# Fitting an antibody to the surface of VapC24

This site on VapC24, a ribonuclease from Mycobacterium tuberculosis, poses a problem of mixed chemistry. A helix presents small hydrophobic side chains, with acids, arginines and loop backbone close by. A binder has to cover the greasy part without stranding the polar groups around it.

The target sequence: MLSIDTNILLYAQNRDCPEHDAAAAFLVECAGRADVAVCELVLMELYQLLRNPTVVTRPLEGPEAAEVCQTFRRNRRWALLENAPVMNEVWVLAATPRIARRRLFDARLALTLRHHGVDEFATRNINGFTDFGFSRVWDPITSDG

The starting antibody Fv: VH: QVQLQESGPGLVKPSETLSLTCTVSGFSISDYAWHWVRQAPGKGLEWLGVIFAGGFTFYNTPFTSRLTISVDTSKNQFSLKLSSVTAADTAVYYCARLGIYEDEHWGQGTLVTVSS VL: EIVLTQSPDFQSVTPKEKVTITCRASQSVNSRLHWYQQKPDQSPKLLIKHASTLESGIPSRFSGSGSGTDFTLTINSLEAEDAATYYCQQLFALPFTFGQGTKLEIK

Modelled complex:
């Protein structure tokens, strides 16, 4: 089962970035797969980024950003993943000396995905996700995986 | 068995709107992304755009101001509207399901002529 | 947008001979390239997906190779029924562009 990180979804929705055309093409490719899962944690982050003028040149209003997220939730072939009971493991990781603050949120997402049986993860941030037992972590904008 | 069938008027007057519908059978339209491609007589293939089941679209840049692709899940159909047509829009129009991971399916194509 | 340039534009060939058609992309498309056959008054028919994967029901005399910018469709013992126009298509980046086509005739 494949899941897709927020950064890929963001680029596919942002025509103002150079990554848009390849990210959008990757989403079109994924539309033909029956084994795709989208995590609500990813959609919540997507909503925030689409509204953030420091992230996107043309930020969306709340109703517009919500509609973008709802389009992913309407795909009936794709699984929608909720949270998972992974926070004990996240708090163990949190005790790692000099851990970056962002690392905890990436760990929560990764562990949630693994709990739901996701074994392939498409992301721009390969290094952030290689330690969670995915069989494949790749950047679909630069490689076939 | 998946089948796609284009329907709509074969003749459209200049400056009017070209309107086509693709009827899908054998699959739910809610589960895929759906494409329009056209071919002018004696010319190559031109990708026009795609719609996802959730309703969002990507259009080829020259068409962004004139093209609308929409979906009707209750009829298992998706549609194309191209406004302000000229003779340059005369083509065979194909609806299709394109992709790497699944069997690809094309409609038979329908010729639309733009003429007075 | 990514431009695909096919060679040759036209070729007249003898049955049973090997035919090679090339497609060059203006930038890397990795392996996201399809090959199509189109006969007069018909929709395009997918032959090769993902540069080298033979589509179900397509004769084994067809093969594809390449990655990045340079791709080849090969027909290894041409049959009379292979007279058609052949197109490459990239699916790496929007818009999904096609090559200009290669018309193949049997002599």

All structures and binding outcomes here are computed predictions, not measurements. Residues are numbered sequentially along each chain. Those marked heavy or light belong to the antibody, and the rest to the target. Each mutant is built on the running best.

## The central helix and its borders

Carrying heavy F58Y + heavy Y101R + light N30L, the binder is predicted to bind more strongly than the starting design. The new hydroxyl of heavy Tyr58 reaches the Ala12 backbone, and light Leu30 extends its packing to Thr142. Heavy Arg101 gives up a hydrogen bond to Glu29 and sits near the like charge of Arg33. No edit can be credited alone, and all three carry forward.

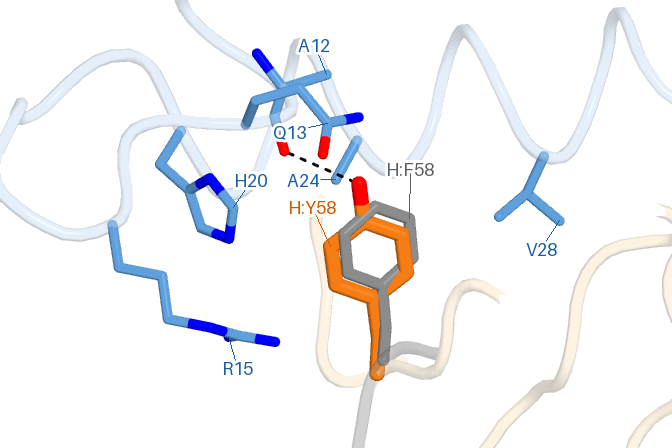
Heavy F58Y, with the old side chain gray, the new one orange, and target residues including Ala12, His20 and Ala24 blue. Here and below, any dashes link polar atoms that lie close in one sampled model; the description keeps to bonds found in a majority of the models.

Heavy I100L + light R32K is likely a slight improvement in predicted binding. Heavy Leu100 rests against Glu29, where isoleucine had no steady partner. Light Lys32 forms a salt bridge with the same glutamate, replacing arginine's bonds to Pro140, Ser143 and Asp144. This shared focus on Glu29 may explain the gain, and the mutant becomes the running best.

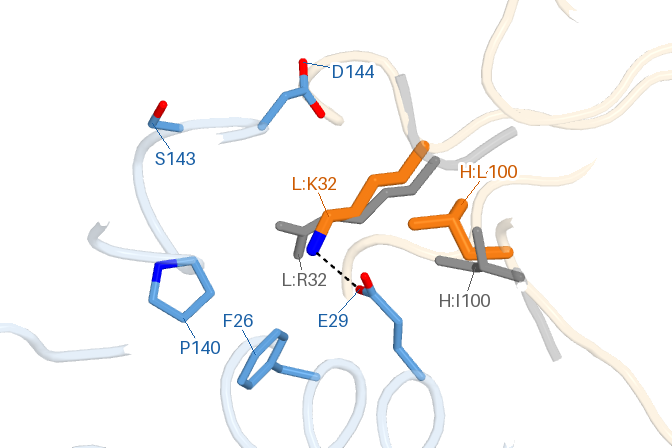
Light R32K and heavy I100L with target Glu29, Pro140, Ser143 and Asp144.

## The C-terminal tail and the arginine loop

As a result of heavy G54N + light L30Q, predicted affinity is lost. Heavy Asn54 hydrogen-bonds to the Thr71 backbone, but neighboring heavy Phe56 loses Gln13, Thr71 and Phe72. Light Gln30 trades leucine's packing for backbone bonds to Pro140 and Thr142. The new polar contacts apparently do not repay the lost packing, and both edits are dropped.

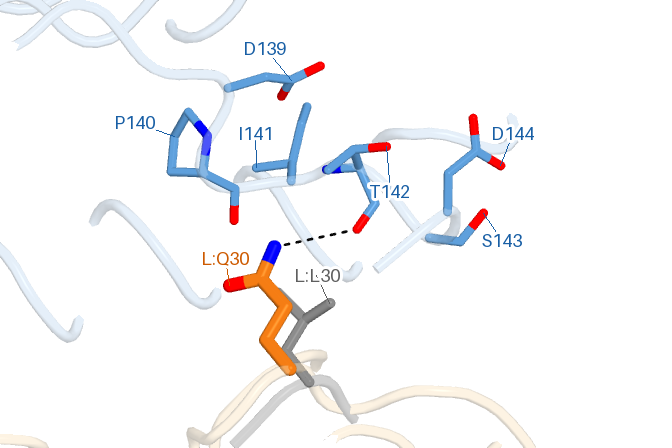
Light L30Q beside target Pro140, Thr142 and Ser143.

The heavy Y32E + light K32Y variant is predicted to bind far worse. Heavy Glu32 replaces ring packing with a salt bridge to Arg77, while light Tyr32 lies against Asp144 and cannot supply lysine's charge to Glu29. Heavy Phe52 also leaves Leu27 and Val28. These losses on the central helix are plausible causes, and the running best stands.

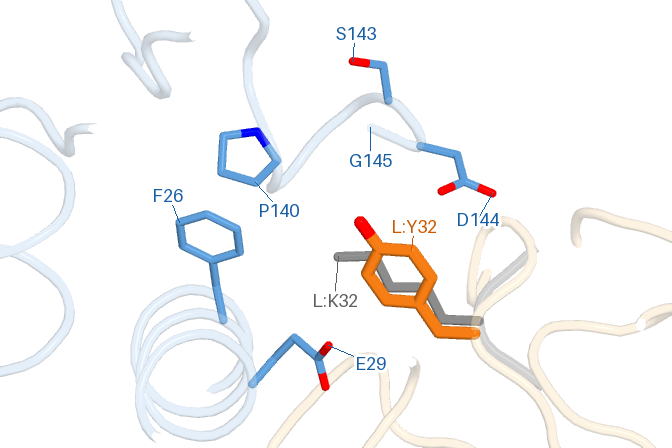
Light K32Y with target Phe26, Glu29 and Asp144.

Here the binder carries light L30N + light K32R, and it underperforms the running best by a wide margin in computed binding. Both edits restore starting residues. Light Arg32 bridges Asp144 as well as Glu29, but light Asn30 loses Thr142, heavy Tyr58 loses its Ala12 bond, and heavy Arg101 again approaches Arg33. An extra salt bridge guarantees little, and neither edit is kept.

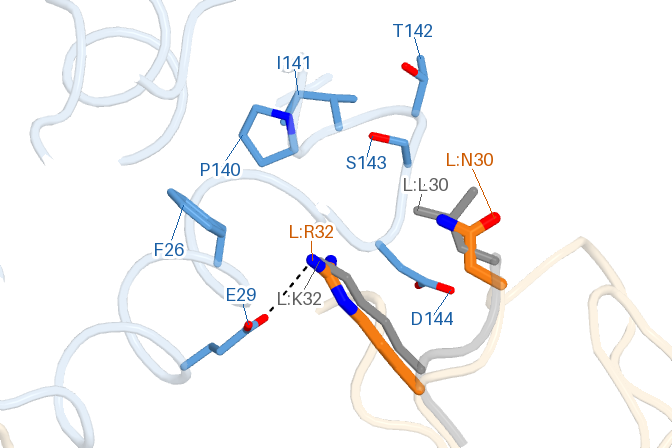
Light L30N and light K32R with target Glu29, Thr142 and Asp144.

## The hydrophobic patches and their rim

It seems from the prediction that the heavy A53P + light F92H + light F96Y variant binds about as strongly as the running best. Heavy Pro53 picks up Ala31, and light His92 exchanges Ala22 packing for a bond to the Ile141 backbone. The more polar light Tyr96 only grazes Ala25 and Val28, which phenylalanine covered. Gains and losses may cancel, and nothing carries forward.

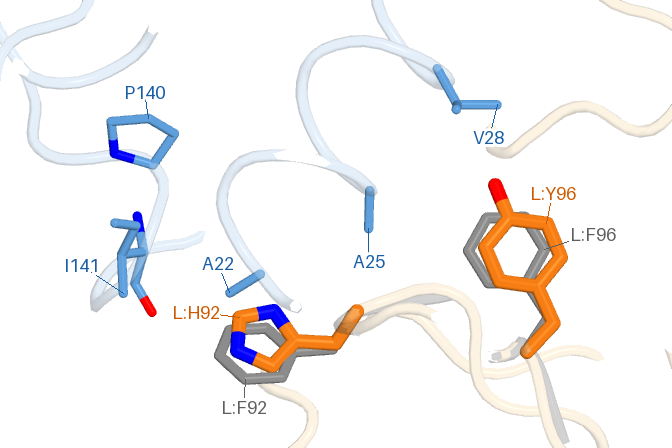
Light F92H and light F96Y with target Ala22, Ala25, Val28 and Ile141.

Carrying heavy S30Y + heavy F56N + heavy E102K, the binder matches the running best in modelled strength. Heavy Tyr30 gains contact with Arg76. Heavy Asn56 hydrogen-bonds to Thr71 but lacks the ring's reach to Gln13 and Phe72. Heavy Lys102 meets Gly32 as glutamate did, suggesting that this contact is indifferent to charge. The mutant is set aside.

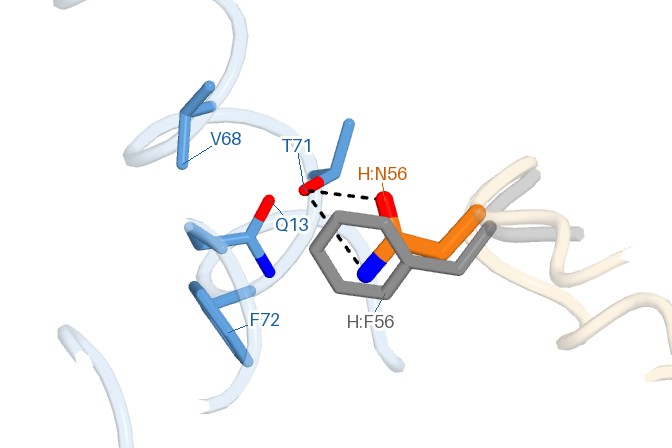
Heavy F56N with target Gln13, Val68, Thr71 and Phe72.

Heavy F52L + heavy F56I is likely a wash for predicted binding. Heavy Leu52 keeps Leu27 and Val28 but loses Ala31, while heavy Ile56 keeps Thr71 and Phe72 but loses Gln13. Both patches seem to accept aliphatic side chains in place of rings. The running best is unchanged.

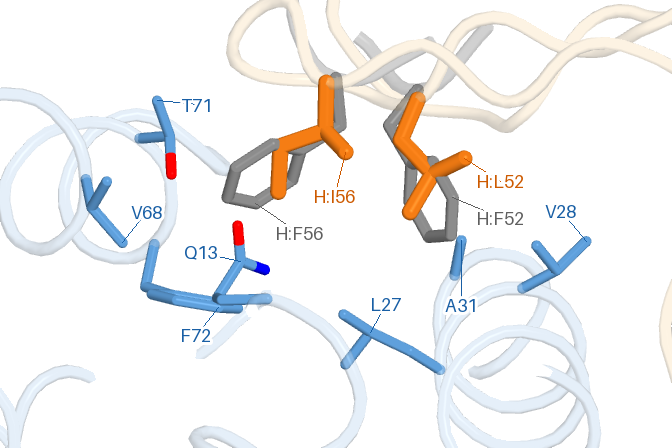
Heavy F52L and heavy F56I with target Leu27, Val28, Thr71 and Phe72.

With heavy S30L + light S31R, computed affinity is neither gained nor lost. Heavy Leu30 reaches Arg76, which serine did not. Light Arg31 loses serine's side-chain bond to Asp144 and forms no salt bridge in return, though the surviving backbone bond may cushion the change. Neither edit is retained.

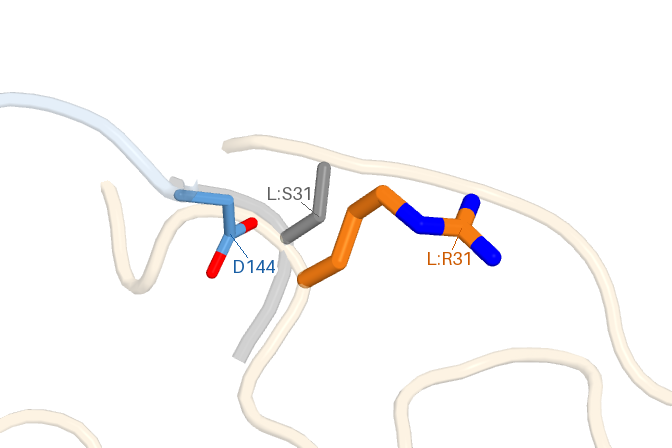
Light S31R beside target Asp144.

The light K32R + light A93F variant is expected to bind worse. Light Arg32 again bridges both Glu29 and Asp144, and light Phe93 adds Ala22 to alanine's contact with Asp21. Across the interface, however, heavy Phe56 comes off Thr71 and Phe72. The bulkier residues may shift how the antibody sits, and both are discarded.

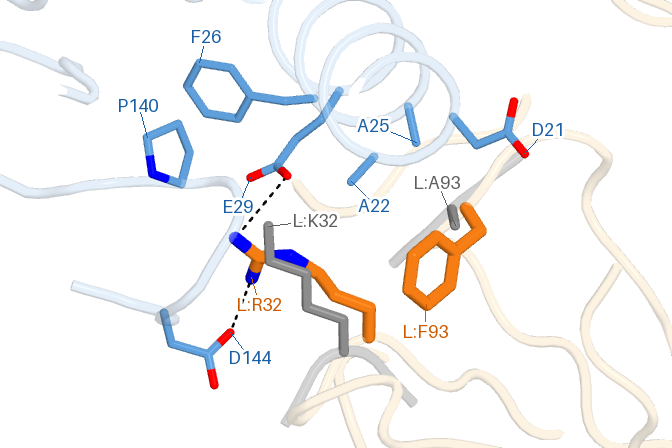
Light A93F and light K32R with target Asp21, Ala22, Glu29 and Asp144.

The heavy D31Y + heavy F52Q variant seems, as modelled, to bind about as strongly as the running best. Heavy Tyr31 lies along Arg76 and Arg77 but loses the backbone bond to the latter. Heavy Gln52 replaces hydrophobic packing with a bond to the Leu27 backbone, while heavy Val50 and heavy Tyr58 take up Val28, perhaps compensating. The edits go no further.

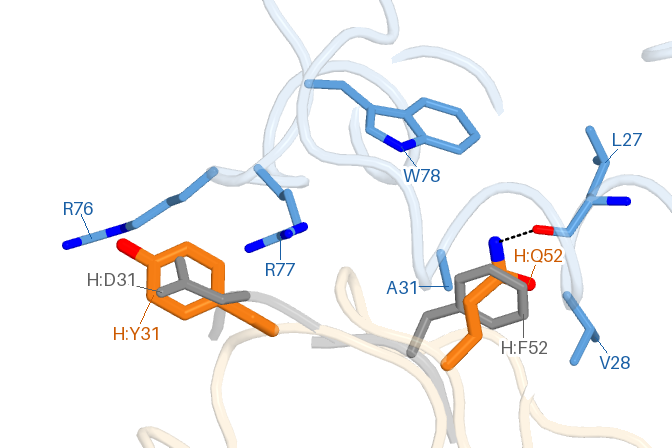
Heavy F52Q and heavy D31Y with target Leu27, Val28, Arg76 and Arg77.

## The flanking loops

Here the binder carries heavy D31Y + heavy R101S, and it matches the running best in predicted binding. Heavy Tyr31 again covers both loop arginines. Heavy Ser101 gives up the salt bridge to Glu29 that arginine makes in the running best, bonding instead to the backbone of Gly32 and Arg33. That bridge appears replaceable, but the mutant is not adopted.

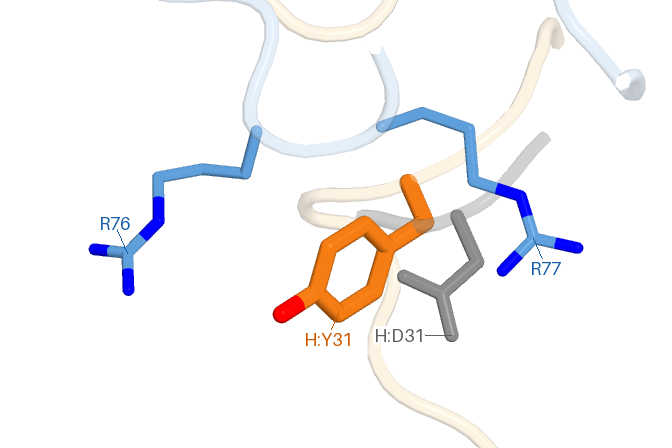
Heavy D31Y beside target Arg76 and Arg77.

Carrying light L30Y + light S31R, the binder forms an interaction predicted to equal that of the running best. Light Tyr30 preserves leucine's packing, extends it to Asp144 and bonds to the Thr142 backbone. Light Arg31 again holds Asp144 only through its backbone. Covering the tail may matter more than which side chain does it. The running best stays.

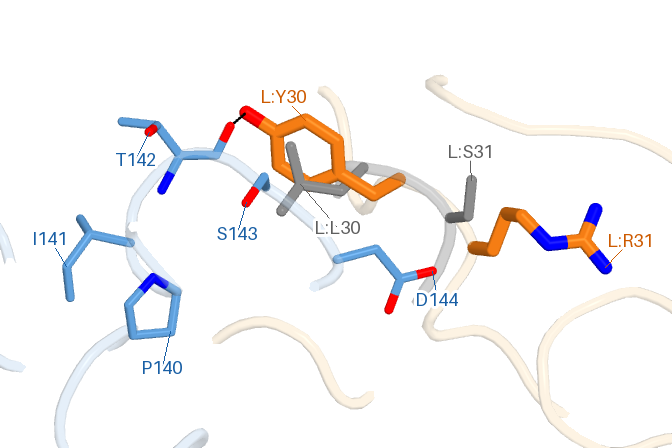
Light L30Y and light S31R with target Thr142, Ser143 and Asp144.

## Around Val28 and Ala31

Heavy H35F + heavy Y58L + light A93Y is likely a setback for computed affinity. Heavy Phe35 meets Val28 more fully than histidine, and light Tyr93 adds Ala22. Heavy Leu58, with neither ring nor hydroxyl, loses His20 and the Ala12 bond, while heavy Phe56 leaves Thr71 and Phe72. Either loss could contribute, and the edits are dropped.

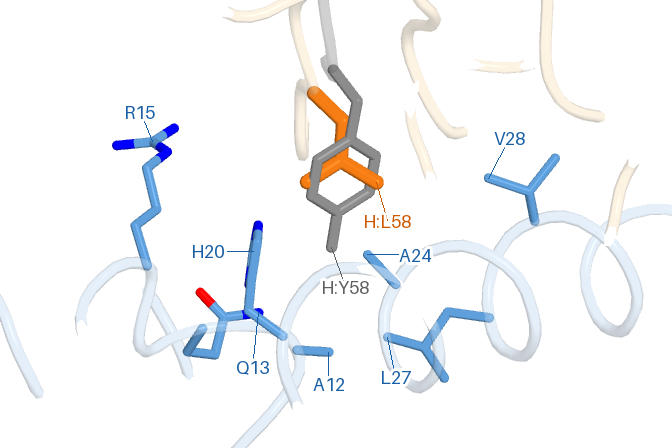
Heavy Y58L with target Ala12, His20 and Ala24.

As a result of heavy A33F + heavy G54F, predicted affinity neither rises nor falls. Heavy Phe33 spreads over Leu27, Val28 and Ala31, well beyond alanine's reach, but heavy Phe52 surrenders the first two. Heavy Phe54 merely brushes Thr71, much as glycine did. One ring seems to take over another's job, and neither edit is kept.

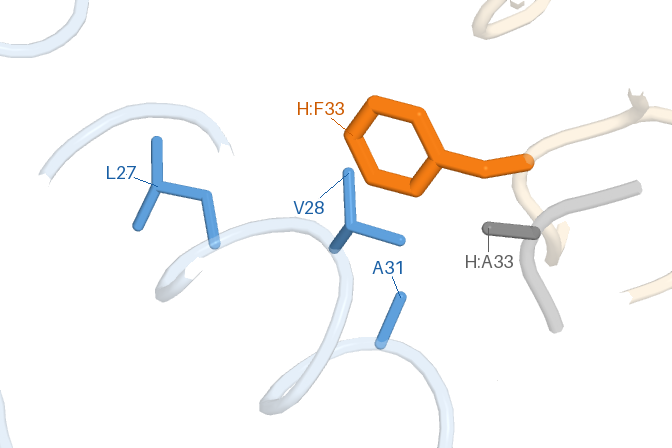
Heavy A33F with target Leu27, Val28 and Ala31.

The heavy V50E + heavy Y58M + heavy E102W variant is predicted to bind far worse. Its placement on the target is too uncertain for contacts to explain the result. Putting a charge beside Val28 and removing the hydroxyl that bonded to Ala12 are chemical suspects only. The running best remains.

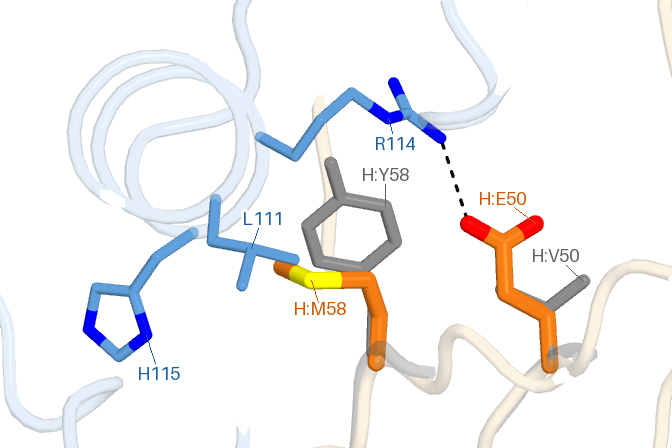
Heavy Y58M and heavy V50E, with the old binder laid onto the new pose, near target Leu111, Arg114 and His115.

Here the binder carries heavy F52L + light F92H, and it slightly outperforms the running best in modelled binding. Heavy Leu52 gives up Ala31 but holds Leu27 and Val28, with heavy Val50 joining on Val28. Light His92 leaves Ala22, stays against Ile141 and hydrogen-bonds to its backbone, which a phenyl ring cannot do. Each edit appeared earlier in a neutral combination, so context seems to matter. This mutant becomes the running best.

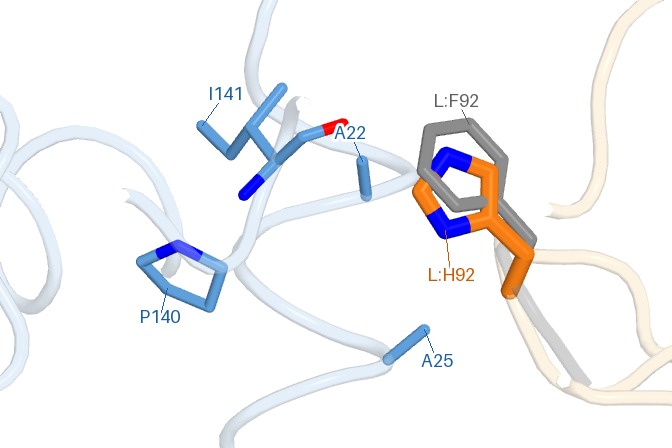
Light F92H with target Ala22, Pro140 and Ile141.

It seems that the heavy D31E + heavy A33E variant has about the same predicted affinity as the running best. Heavy Glu31 touches both loop arginines but lacks aspartate's current salt bridge to Arg76 and backbone bond to Arg77. Heavy Glu33 reaches further than alanine, resting on Ala31 and bonding to the Gly32 backbone, which may compensate. Neither edit carries forward.

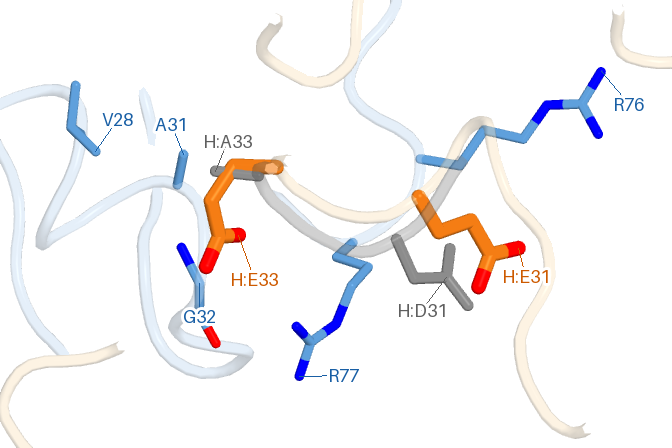
Heavy D31E and heavy A33E with target Ala31, Gly32, Arg76 and Arg77.

Carrying heavy D31Q + heavy A33L, the binder forms a slightly weaker predicted interaction than the running best. Neutral heavy Gln31 keeps the Arg77 contacts but loses the Arg76 salt bridge. Heavy Leu33 gains Val28 as heavy Val50 loses it, so there may be little new packing to offset the cost. The mutant is set aside.

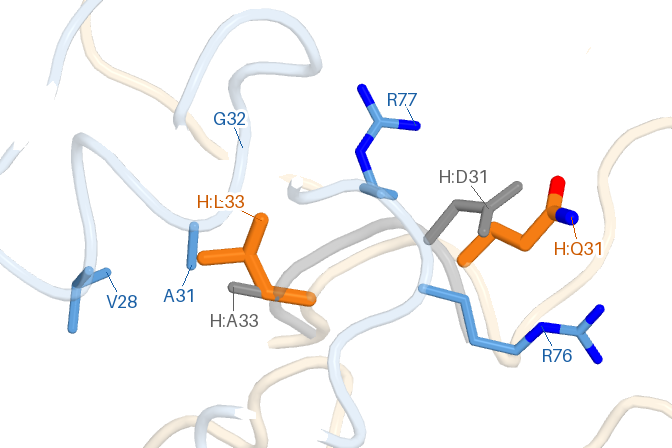
Heavy D31Q and heavy A33L with target Val28, Arg76 and Arg77.

## The whole interface

The best design overall combines heavy F52L + F58Y + I100L + Y101R with light N30L + R32K + F92H. It is predicted to bind far better than the start, through a confidently modelled interface.

Its sequence: VH: QVQLQESGPGLVKPSETLSLTCTVSGFSISDYAWHWVRQAPGKGLEWLGVILAGGFTYYNTPFTSRLTISVDTSKNQFSLKLSSVTAADTAVYYCARLGLREDEHWGQGTLVTVSS VL: EIVLTQSPDFQSVTPKEKVTITCRASQSVLSKLHWYQQKPDQSPKLLIKHASTLESGIPSRFSGSGSGTDFTLTINSLEAEDAATYYCQQLHALPFTFGQGTKLEIK

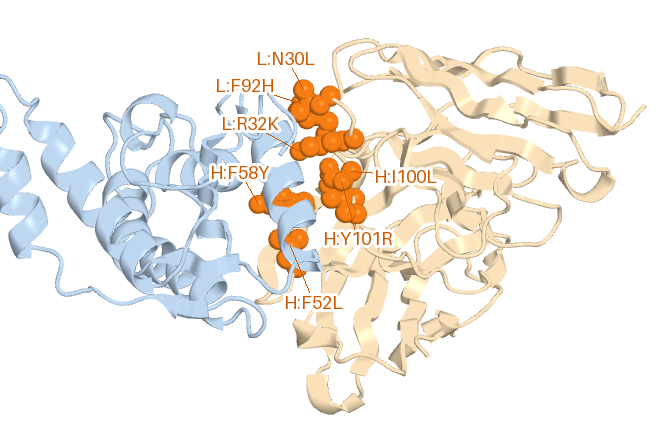
The whole final complex, with the target pale blue, the binder pale orange and side chains that differ from the start as orange spheres.

Because the edits come in groups, preferences at single positions are inferences. The predictions favor hydrophobic cover over Ala24, Ala25, Leu27 and Val28, supplied by heavy Val50, Leu52 and Tyr58 and by light Leu94 and Phe96. Tyrosine suits heavy position 58 because its hydroxyl also reaches Ala12 and Gln13. Heavy Phe56 covers Thr71 and Phe72, although heavy positions 52 and 56 both tolerate smaller or polar replacements that keep some contact.

Around that core, the predictions favor light Lys32 pairing with Glu29, with heavy Leu100 alongside. The tail suits a side chain that packs at light position 30, such as leucine or tyrosine, and a hydrogen-bonding ring such as light His92. Heavy Asp31 complements Arg76 and Arg77, though this rim accepts several alternatives.

The changes to avoid are those found in mutants with weaker predicted binding: arginine or tyrosine at light 32, an amide at light 30, a large ring at light 93, and leucine or methionine at heavy 58. Extra bulk or an extra bond tends to bring no predicted gain when established packing is lost elsewhere.